Student: The target is a BON domain-containing protein from Caldilinea, possibly just one domain of it: MKIPFIGKSLQNFADDRLQAVARQALAADPMIPDADVFTVESAKGVIQLRGVVHSEAEKRRIETVIANALQTTGLKFERIANELRVVS

The starting design is a minibinder of 94 residues: SKEDKEKIEIFRALANKVGKYKNISDEGLEKILKEVIKEQSKKGASKAVLDSFISALASAKSKKDFHRNLSDILPGPEDEVRPAFAKFKKAIAN

Predicted complex (target, then binder):
Amino acid sequence: MKIPFIGKSLQNFADDRLQAVARQALAADPMIPDADVFTVESAKGVIQLRGVVHSEAEKRRIETVIANALQTTGLKFERIANELRVVS
Amino acid sequence: SKEDKEKIEIFRALANKVGKYKNISDEGLEKILKEVIKEQSKKGASKAVLDSFISALASAKSKKDFHRNLSDILPGPEDEVRPAFAKFKKAIAN
């Protein structure tokens, strides 16, 4: 039996787990001194990053840390929406 | 590059010394950085590299801010410096 609309509902993402993995990855990374200053939320598999960073290198590092952690878990996700703002 | 190697060596020396503490004070951190700078200057580290570490501390608003400043001046392969950053983070996180 084929159920195409269940396929749409099977795009259910484990947003609570995605969010937790991403937050833990930032907290554990040696090059990130304080992960609590960032907002990390997942909705419909989009992991949204908000906050202030001080360089483009820092902005990319935070995204890479989360991406690597999510890939290691094998959890399904749609994308990382990096909305971190660079201020110098 | 020679400057990149100097930065890594200075940071490793700093991280090893501060990593002996569970929650180093601001004064303790400054003292240890001054010791490391003096030692590395004797070894011929370039003034520009030494000054970048001095500036990173002088502009820092906190120990965590100093950590971020250090991550910005150490642009070499991040895998090469991550173990030293782990020691540093442990020393300032508590």
């Amino acid at each position: 039996m084929k159920i195409p609309f269940i396929g749409k509902s099977l795009q259910n993402f484990a947003d609570d787990r995605l969010q937790a993995v991403a937050r833990q990855a930032l907290a554990a990374d040696p090059m990130i001194p304080d992960a609590d200053v960032f907002t990390v939320e997942s909705a419909k598999g989009v992991i949204q990053l908000r906050g202030v960073v001080h360089s483009e290198a820092e902005k990319r590092r935070i995204e890479t840390v989360i991406a690597n952690a999510l890939q290691t878990t094998g959890l399904k996700f749609e994308r990382i929406a990096n909305e971190l703002r660079v201020v110098s | 590059s020679k400057e990149d190697k100097e930065k890594i060596e200075i940071f490793r020396a700093l991280a090893n010394k501060v990593g002996k503490y569970k929650n180093i004070s601001d004064e303790g951190l400054e003292k240890i950085l001054k010791e490391v700078i003096k030692e590395q200057s004797k070894k011929g580290a370039s003034k520009a590299v030494l000054d970048s570490f001095i500036s990173a501390l002088a502009s820092a608003k906190s120990k965590k801010d100093f950590h971020r400043n250090l991550s910005d001046i150490l642009p070499g392969p991040e895998d090469e410096v991550r173990p030293a950053f782990a020691k540093f983070k442990k020393a300032i996180a508590n």

How does it sit on the target?

Tutor: All the structures and binding effects we discuss are computed predictions, not experimental findings. The binder uses its fourth and fifth helices. On helix 4, Lys64 rests against target Pro33 and Asp34, while His67, Arg68 and Asp72 hydrogen-bond to the target's Pro30 backbone, His54 and Ser55, respectively. Asp72 also lies near the like charge of target Glu58.

On helix 5, Glu78 forms a salt bridge with target Arg61, and Arg82 forms another with target Asp29. Phe85 covers Pro30 and Met31 in a target loop, and Lys89 hydrogen-bonds to the backbone of target Ala27, Asp29 and Ile32.

Student: With Ser71Ala and Ala84Ser, would the binder hold on more firmly?

Tutor: Yes, more firmly, by prediction. Binder Ser71 only grazes target Met31 and Arg61, whereas Ala71 hydrogen-bonds to Arg61 through its backbone. Position 84 has no lasting contact either way. The new bond may explain the gain, but neither substitution is tested alone. Both enter the baseline, the design each new step builds on.

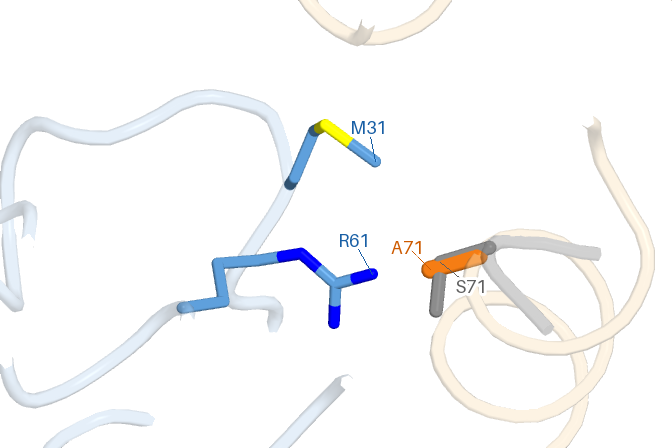
Ser71Ala near target Met31 and Arg61, with the old side chain gray, the new one orange and target residues blue. Each close-up shows one of several predicted models, with close polar atoms joined by dashes; only those that persist from model to model count as bonds in the text.

Student: Does Asp72Glu help, hurt or make no difference?

Tutor: It is predicted to hurt, so Asp72 stays. Aspartate hydrogen-bonds to target Ser55, while the glutamate variant cannot be placed reliably. Since the charge is unchanged, the extra length is the likely problem.

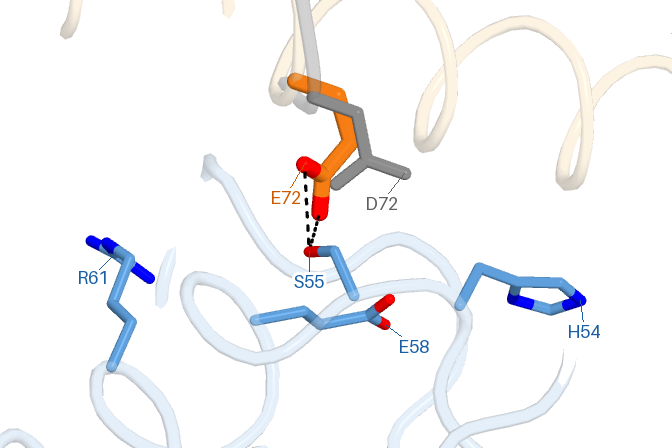
Asp72Glu with target His54, Ser55, Glu58 and Arg61.

Student: After Asp72Asn, Val81Pro and Arg82Lys, does binding go down?

Tutor: Yes, predicted binding drops sharply, and the baseline stands. The variant has no dependable pose. The step alters the binder's partners for target Ser55 and Asp29, and puts proline, which tends to break helices, into helix 5. Any of these could be responsible.

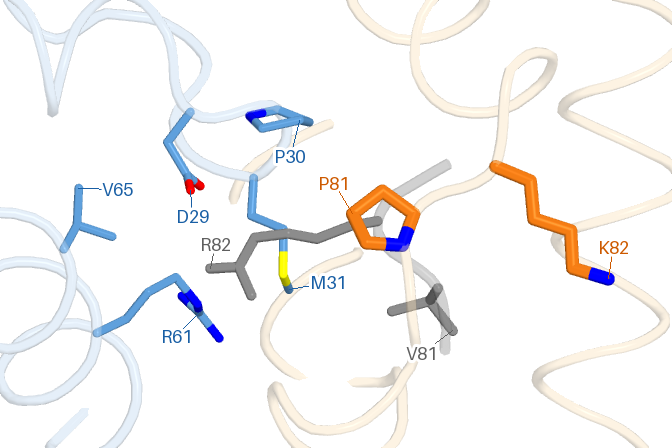
Arg82Lys and Val81Pro laid onto the earlier pose, near target Asp29, Met31 and Arg61.

Student: Is Ala71Val with Phe85Thr and Lys89Tyr a gain, a loss or neutral?

Tutor: A large predicted loss, so none is kept. The variant's placement is uncertain, but threonine offers less surface than phenylalanine to cover target Pro30 and Met31. Tyrosine lacks the lysine amino group that bonds to several backbone oxygens, and valine adds bulk beside target Arg61. Their effects cannot be separated.

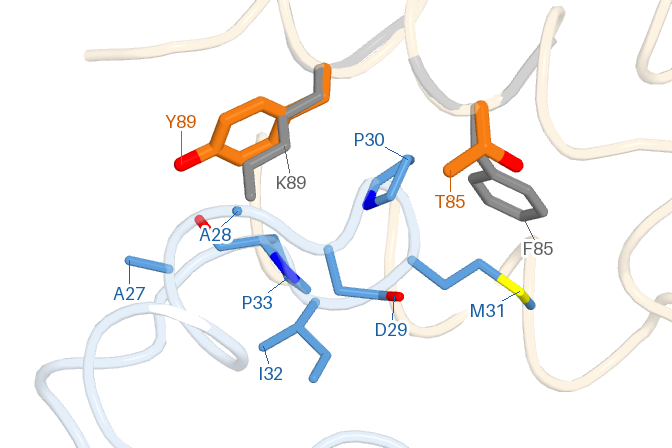
Lys89Tyr and Phe85Thr laid onto the earlier pose, beside target Ala27 through Pro33.

Student: Is Arg68Asp an improvement over the baseline?

Tutor: No, it is modelled as a major setback and is dropped. Binder Arg68 hydrogen-bonds to target His54 and lies against His54 and Glu58. No trustworthy pose emerges with aspartate, which is probably too short for those contacts and may be repelled by Glu58.

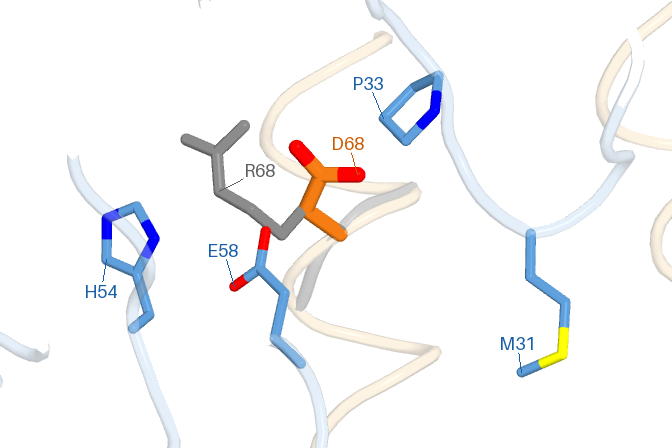
Arg68Asp laid onto the earlier pose, with target Pro33, His54 and Glu58.

Student: Would binding suffer with Arg82Tyr?

Tutor: Yes, it is expected to suffer badly, so Arg82 remains. The arginine pairs with target Asp29 and leans on Met31. Tyrosine's contacts are unresolved, but an uncharged ring cannot replace that salt bridge.

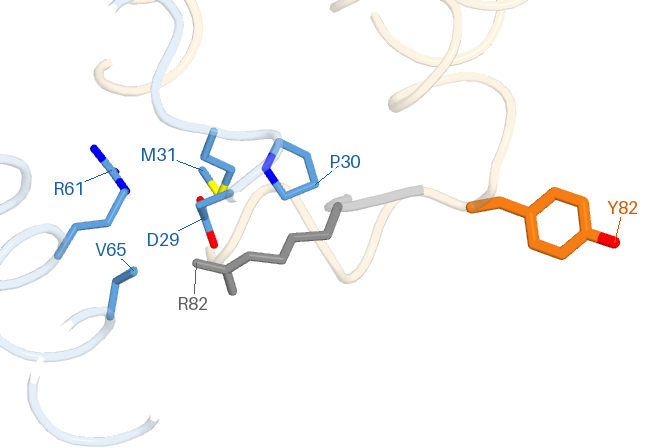
Arg82Tyr laid onto the earlier pose, near target Asp29, Pro30 and Met31.

Student: Would Pro75Glu give the binder a firmer hold?

Tutor: Yes, a far firmer one in the prediction, and it joins the baseline. Pro75, in a binder loop, has no regular contact with the target, whereas glutamate reaches target Arg60 to form a salt bridge. Target Arg61 also switches partners, from binder Glu78 to Asp72, and binder Ala86 leaves target Pro30. Matching both neighbouring arginines with acidic side chains plausibly explains the gain.

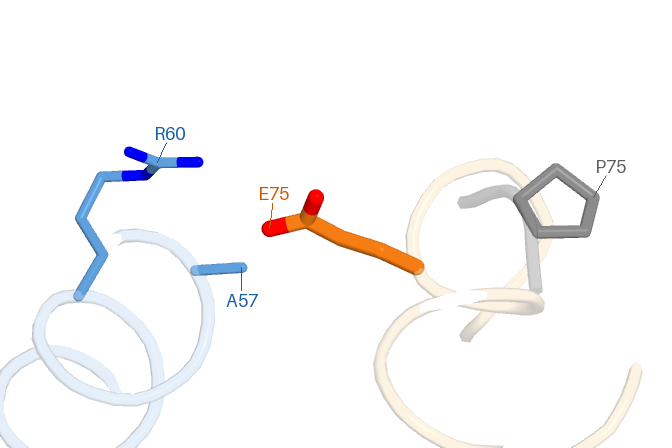
Pro75Glu near target Ala57 and Arg60, with the old binder laid onto the new pose.

Student: How would you rate Arg82Gln?

Tutor: It hurts predicted binding greatly and is discarded. Binder Arg82 bridges to target Asp29 and touches Pro30 and Met31, while the variant finds no convincing pose. Glutamine is polar and flexible, but shorter and neutral. Together with the tyrosine result, this suggests the position needs a positive charge with enough reach.

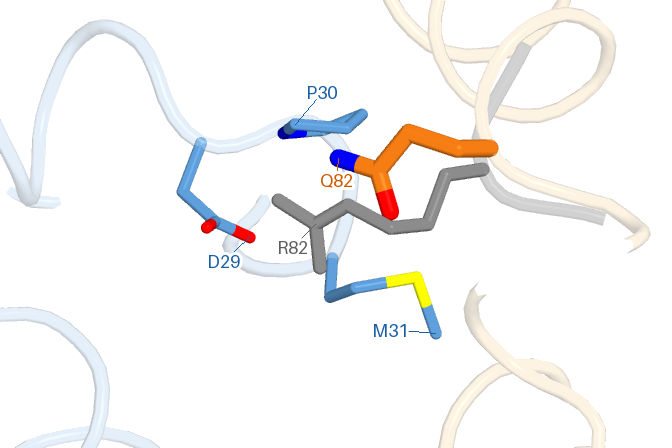
Arg82Gln laid onto the earlier pose, beside target Asp29, Pro30 and Met31.

Student: With Glu75 now present, does binding fall after Asp72Glu?

Tutor: Yes, computed binding falls, and aspartate stays. Binder Asp72 contacts target Ser55, Ala57 and Arg61. Glutamate gives these up and sits near the negative charge of target Glu58. Binder Ala71 also loses its bond to Arg61, which pairs with binder Glu78 again. One extra methylene group seems enough to misplace the charge.

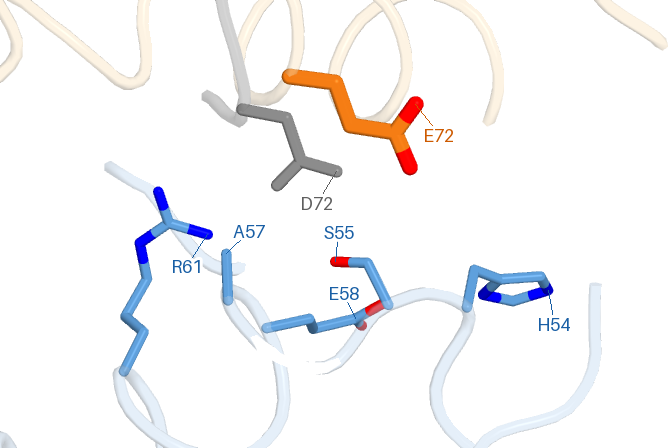
Asp72Glu among target Ser55, Ala57, Glu58 and Arg61.

Student: How would you label Ala71Leu, Glu75Ser and Arg82Tyr together?

Tutor: As a heavy predicted loss, leaving the baseline unchanged. There is no reliable pose, and the binder's charged partners for target Arg60 and Asp29 are both gone. Arg82Tyr is already very damaging alone on an earlier baseline, so this says little about leucine at 71.

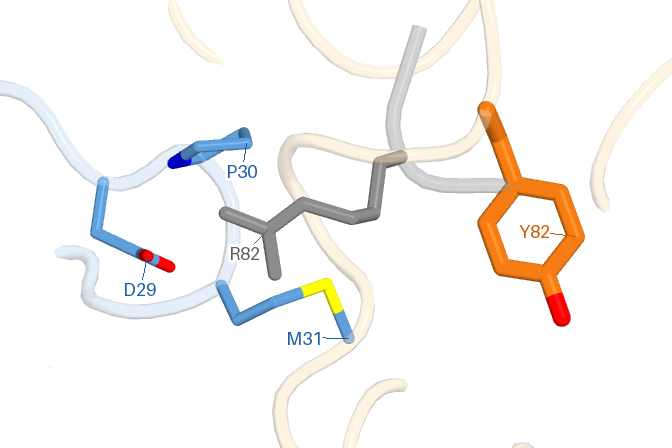
Arg82Tyr in the combined variant, laid onto the earlier pose by target Asp29, Pro30 and Met31.

Student: Do Ala13Ser, Gly28Ala and Ala58Lys improve on the baseline?

Tutor: Yes, they are a predicted improvement, and all three carry forward. They sit in binder helices 1, 2 and 3, with no persistent target contact before or after, so contacts do not explain it. Alanine generally favors a helix more than glycine does, but no single substitution can take the credit.

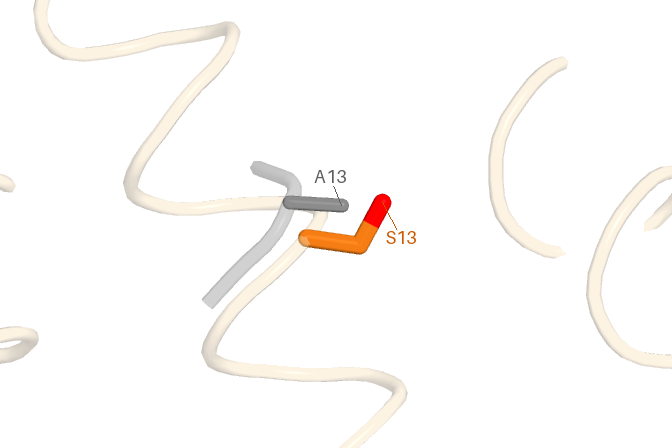
Ala13Ser, with no target residue close enough to draw.

Student: If Lys31Glu is made, does binding suffer?

Tutor: Yes, in the prediction it does, so lysine stays. This position is on binder helix 2, and neither side chain engages the target. Reversing the charge might disturb the binder's own electrostatics, though that is a guess.

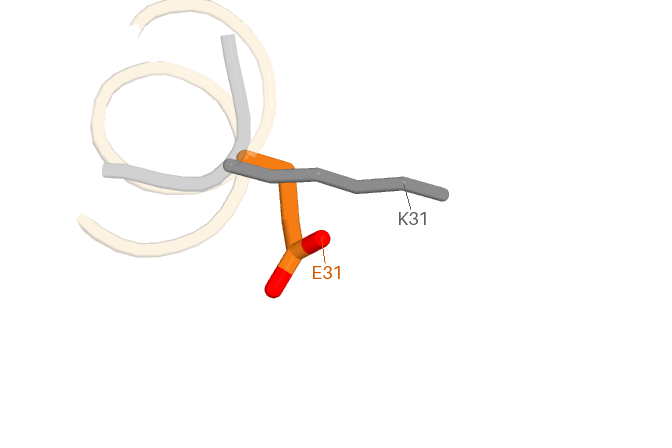
Lys31Glu, with no target residue within drawing range.

Student: Would the binder grip more tightly with Glu75Met?

Tutor: No, its modelled grip is much weaker, and Glu75 is retained. Methionine rests on target Ala57 but gives up the salt bridge to Arg60, and binder Lys89 loses contact with target Pro33. Hydrophobic contact here appears to be a poor replacement for the charge pair.

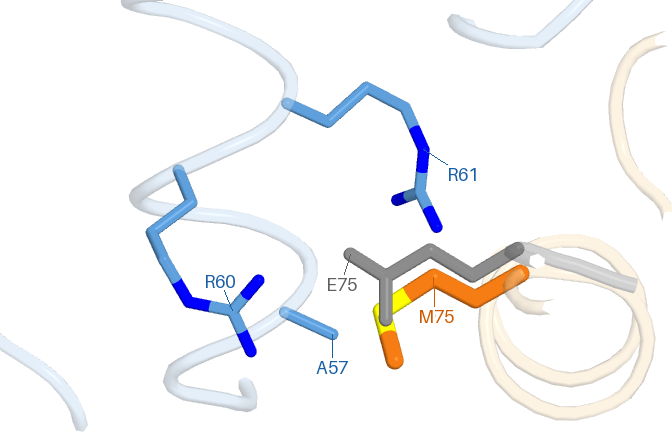
Glu75Met with target Ala57, Arg60 and Arg61.

Student: Is Glu3Leu helpful, harmful or neutral?

Tutor: Harmful to predicted binding, so it is left out. Neither residue at this position in binder helix 1 stays in touch with the target, and the interface offers no explanation.

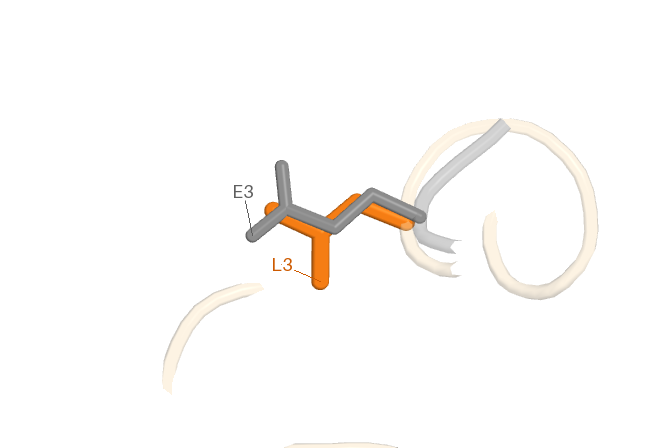
Glu3Leu, with no target residue near enough to show.

Student: Does binding decline after Lys38Ala and Leu74Phe?

Tutor: Yes, it is computed to decline steeply, and neither is adopted. Binder Lys38 in helix 2 and Leu74 in helix 4 have no stable target contacts, yet the variant cannot be positioned with confidence. The larger ring might disrupt the binder's own packing, but the cause remains open.

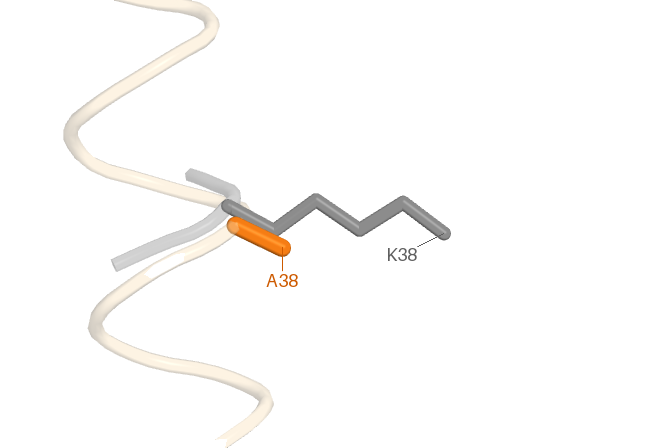
Lys38Ala laid onto the earlier pose, with no target residue nearby.

Student: Gain, loss or neutral for His67Phe, Ala71Gln and Glu75Arg?

Tutor: A large modelled loss, so the baseline holds. Binder Phe67 lies against target Met31 and Pro33 but lacks histidine's bond to the Pro30 backbone. Position 71 trades its bond to target Arg61 for one to the Met31 backbone. Binder Arg75 loses the bridge to target Arg60 and, like binder Arg82, ends up near the positive Arg61. The charge reversal is a likely contributor given the methionine result, though it is not isolated here.

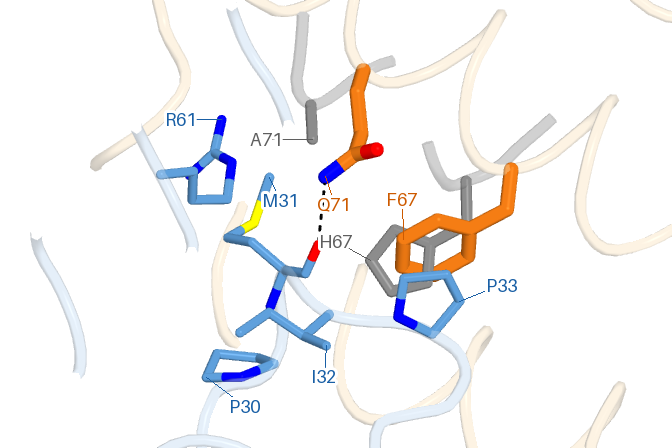
His67Phe and Ala71Gln with target Pro30, Met31, Pro33 and Arg61.

Student: Is Asp72Ala better than the baseline?

Tutor: No, it is predicted to be far worse and is set aside. Alanine loses the hydrogen bond to target Ser55 and the salt bridge to Arg61. The links from binder Ala71 to target Arg61 and from binder Glu75 to target Arg60 also disappear, and binder Glu78 returning to Arg61 does not make up for it. Asp72 seems to hold this whole patch in register.

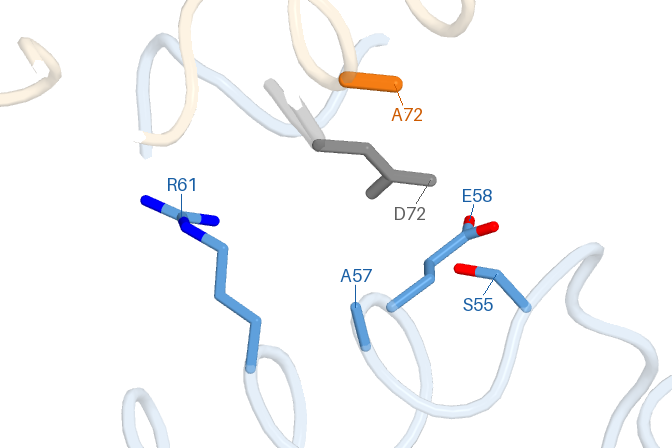
Asp72Ala with target Ser55, Ala57, Glu58 and Arg61.

Student: Would Pro77Leu cost any binding?

Tutor: No, predicted binding actually improves, and the substitution is kept. Neither residue at this binder loop position contacts the target consistently. Elsewhere, binder Asp72 and Glu75 settle against target Ala57, and binder Ala86 against target Pro30. Binder Arg82 leaves target Met31, and Lys89 loses its bonds to the target backbone at Ala27 and Asp29. Removing a rigid proline may let the loop adjust, but these mixed changes give no clear cause.

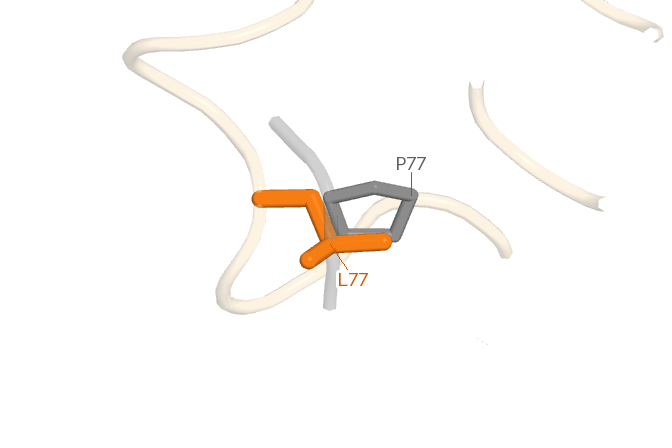
Pro77Leu, with no target residue close enough to appear.

Student: Which design comes out best overall?

Tutor: The one carrying Ala13Ser, Gly28Ala, Ala58Lys, Ser71Ala, Pro75Glu, Pro77Leu and Ala84Ser. It is predicted to bind far better than the start, with a confidently modelled interface. Its sequence is: SKEDKEKIEIFRSLANKVGKYKNISDEALEKILKEVIKEQSKKGASKAVLDSFISALKSAKSKKDFHRNLADILEGLEDEVRPSFAKFKKAIAN

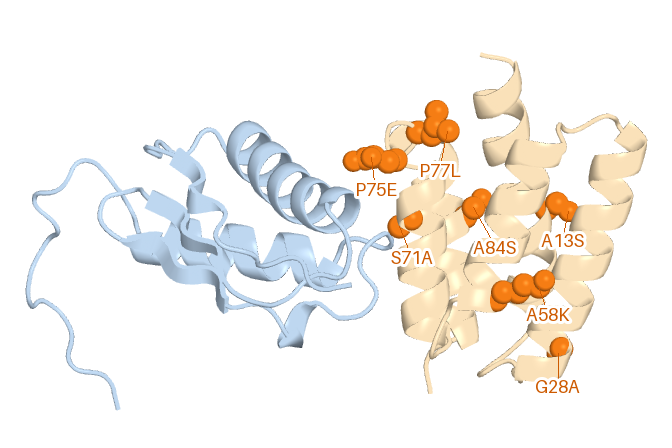
The final complex, with the target pale blue, the binder pale orange and side chains that differ from the start as orange spheres.

Student: So what does this target want from a binder?

Tutor: The predictions favor precisely placed charges. Binder position 72 wants the short acid aspartate for target Ser55 and Arg61, and position 75 wants glutamate for target Arg60. Arginine is favored at 68, against target His54 and Glu58, and at 82, opposite target Asp29.

Around the target loop from Pro30 to Pro33, the best design keeps hydrogen-bond donors at His67 and Lys89 and an aromatic surface at Phe85. It also has a small Ala71 beside target Arg61. These preferences are less certain, because those positions change only in combination with others.

The predictions argue against lengthening or removing the acid at 72, giving up the negative charge at 75, or replacing either arginine with the neutral or acidic residues seen here. Proline within helix 5 is also suspect. Positions away from the interface can shift predicted binding either way, so they should not be treated as free to change.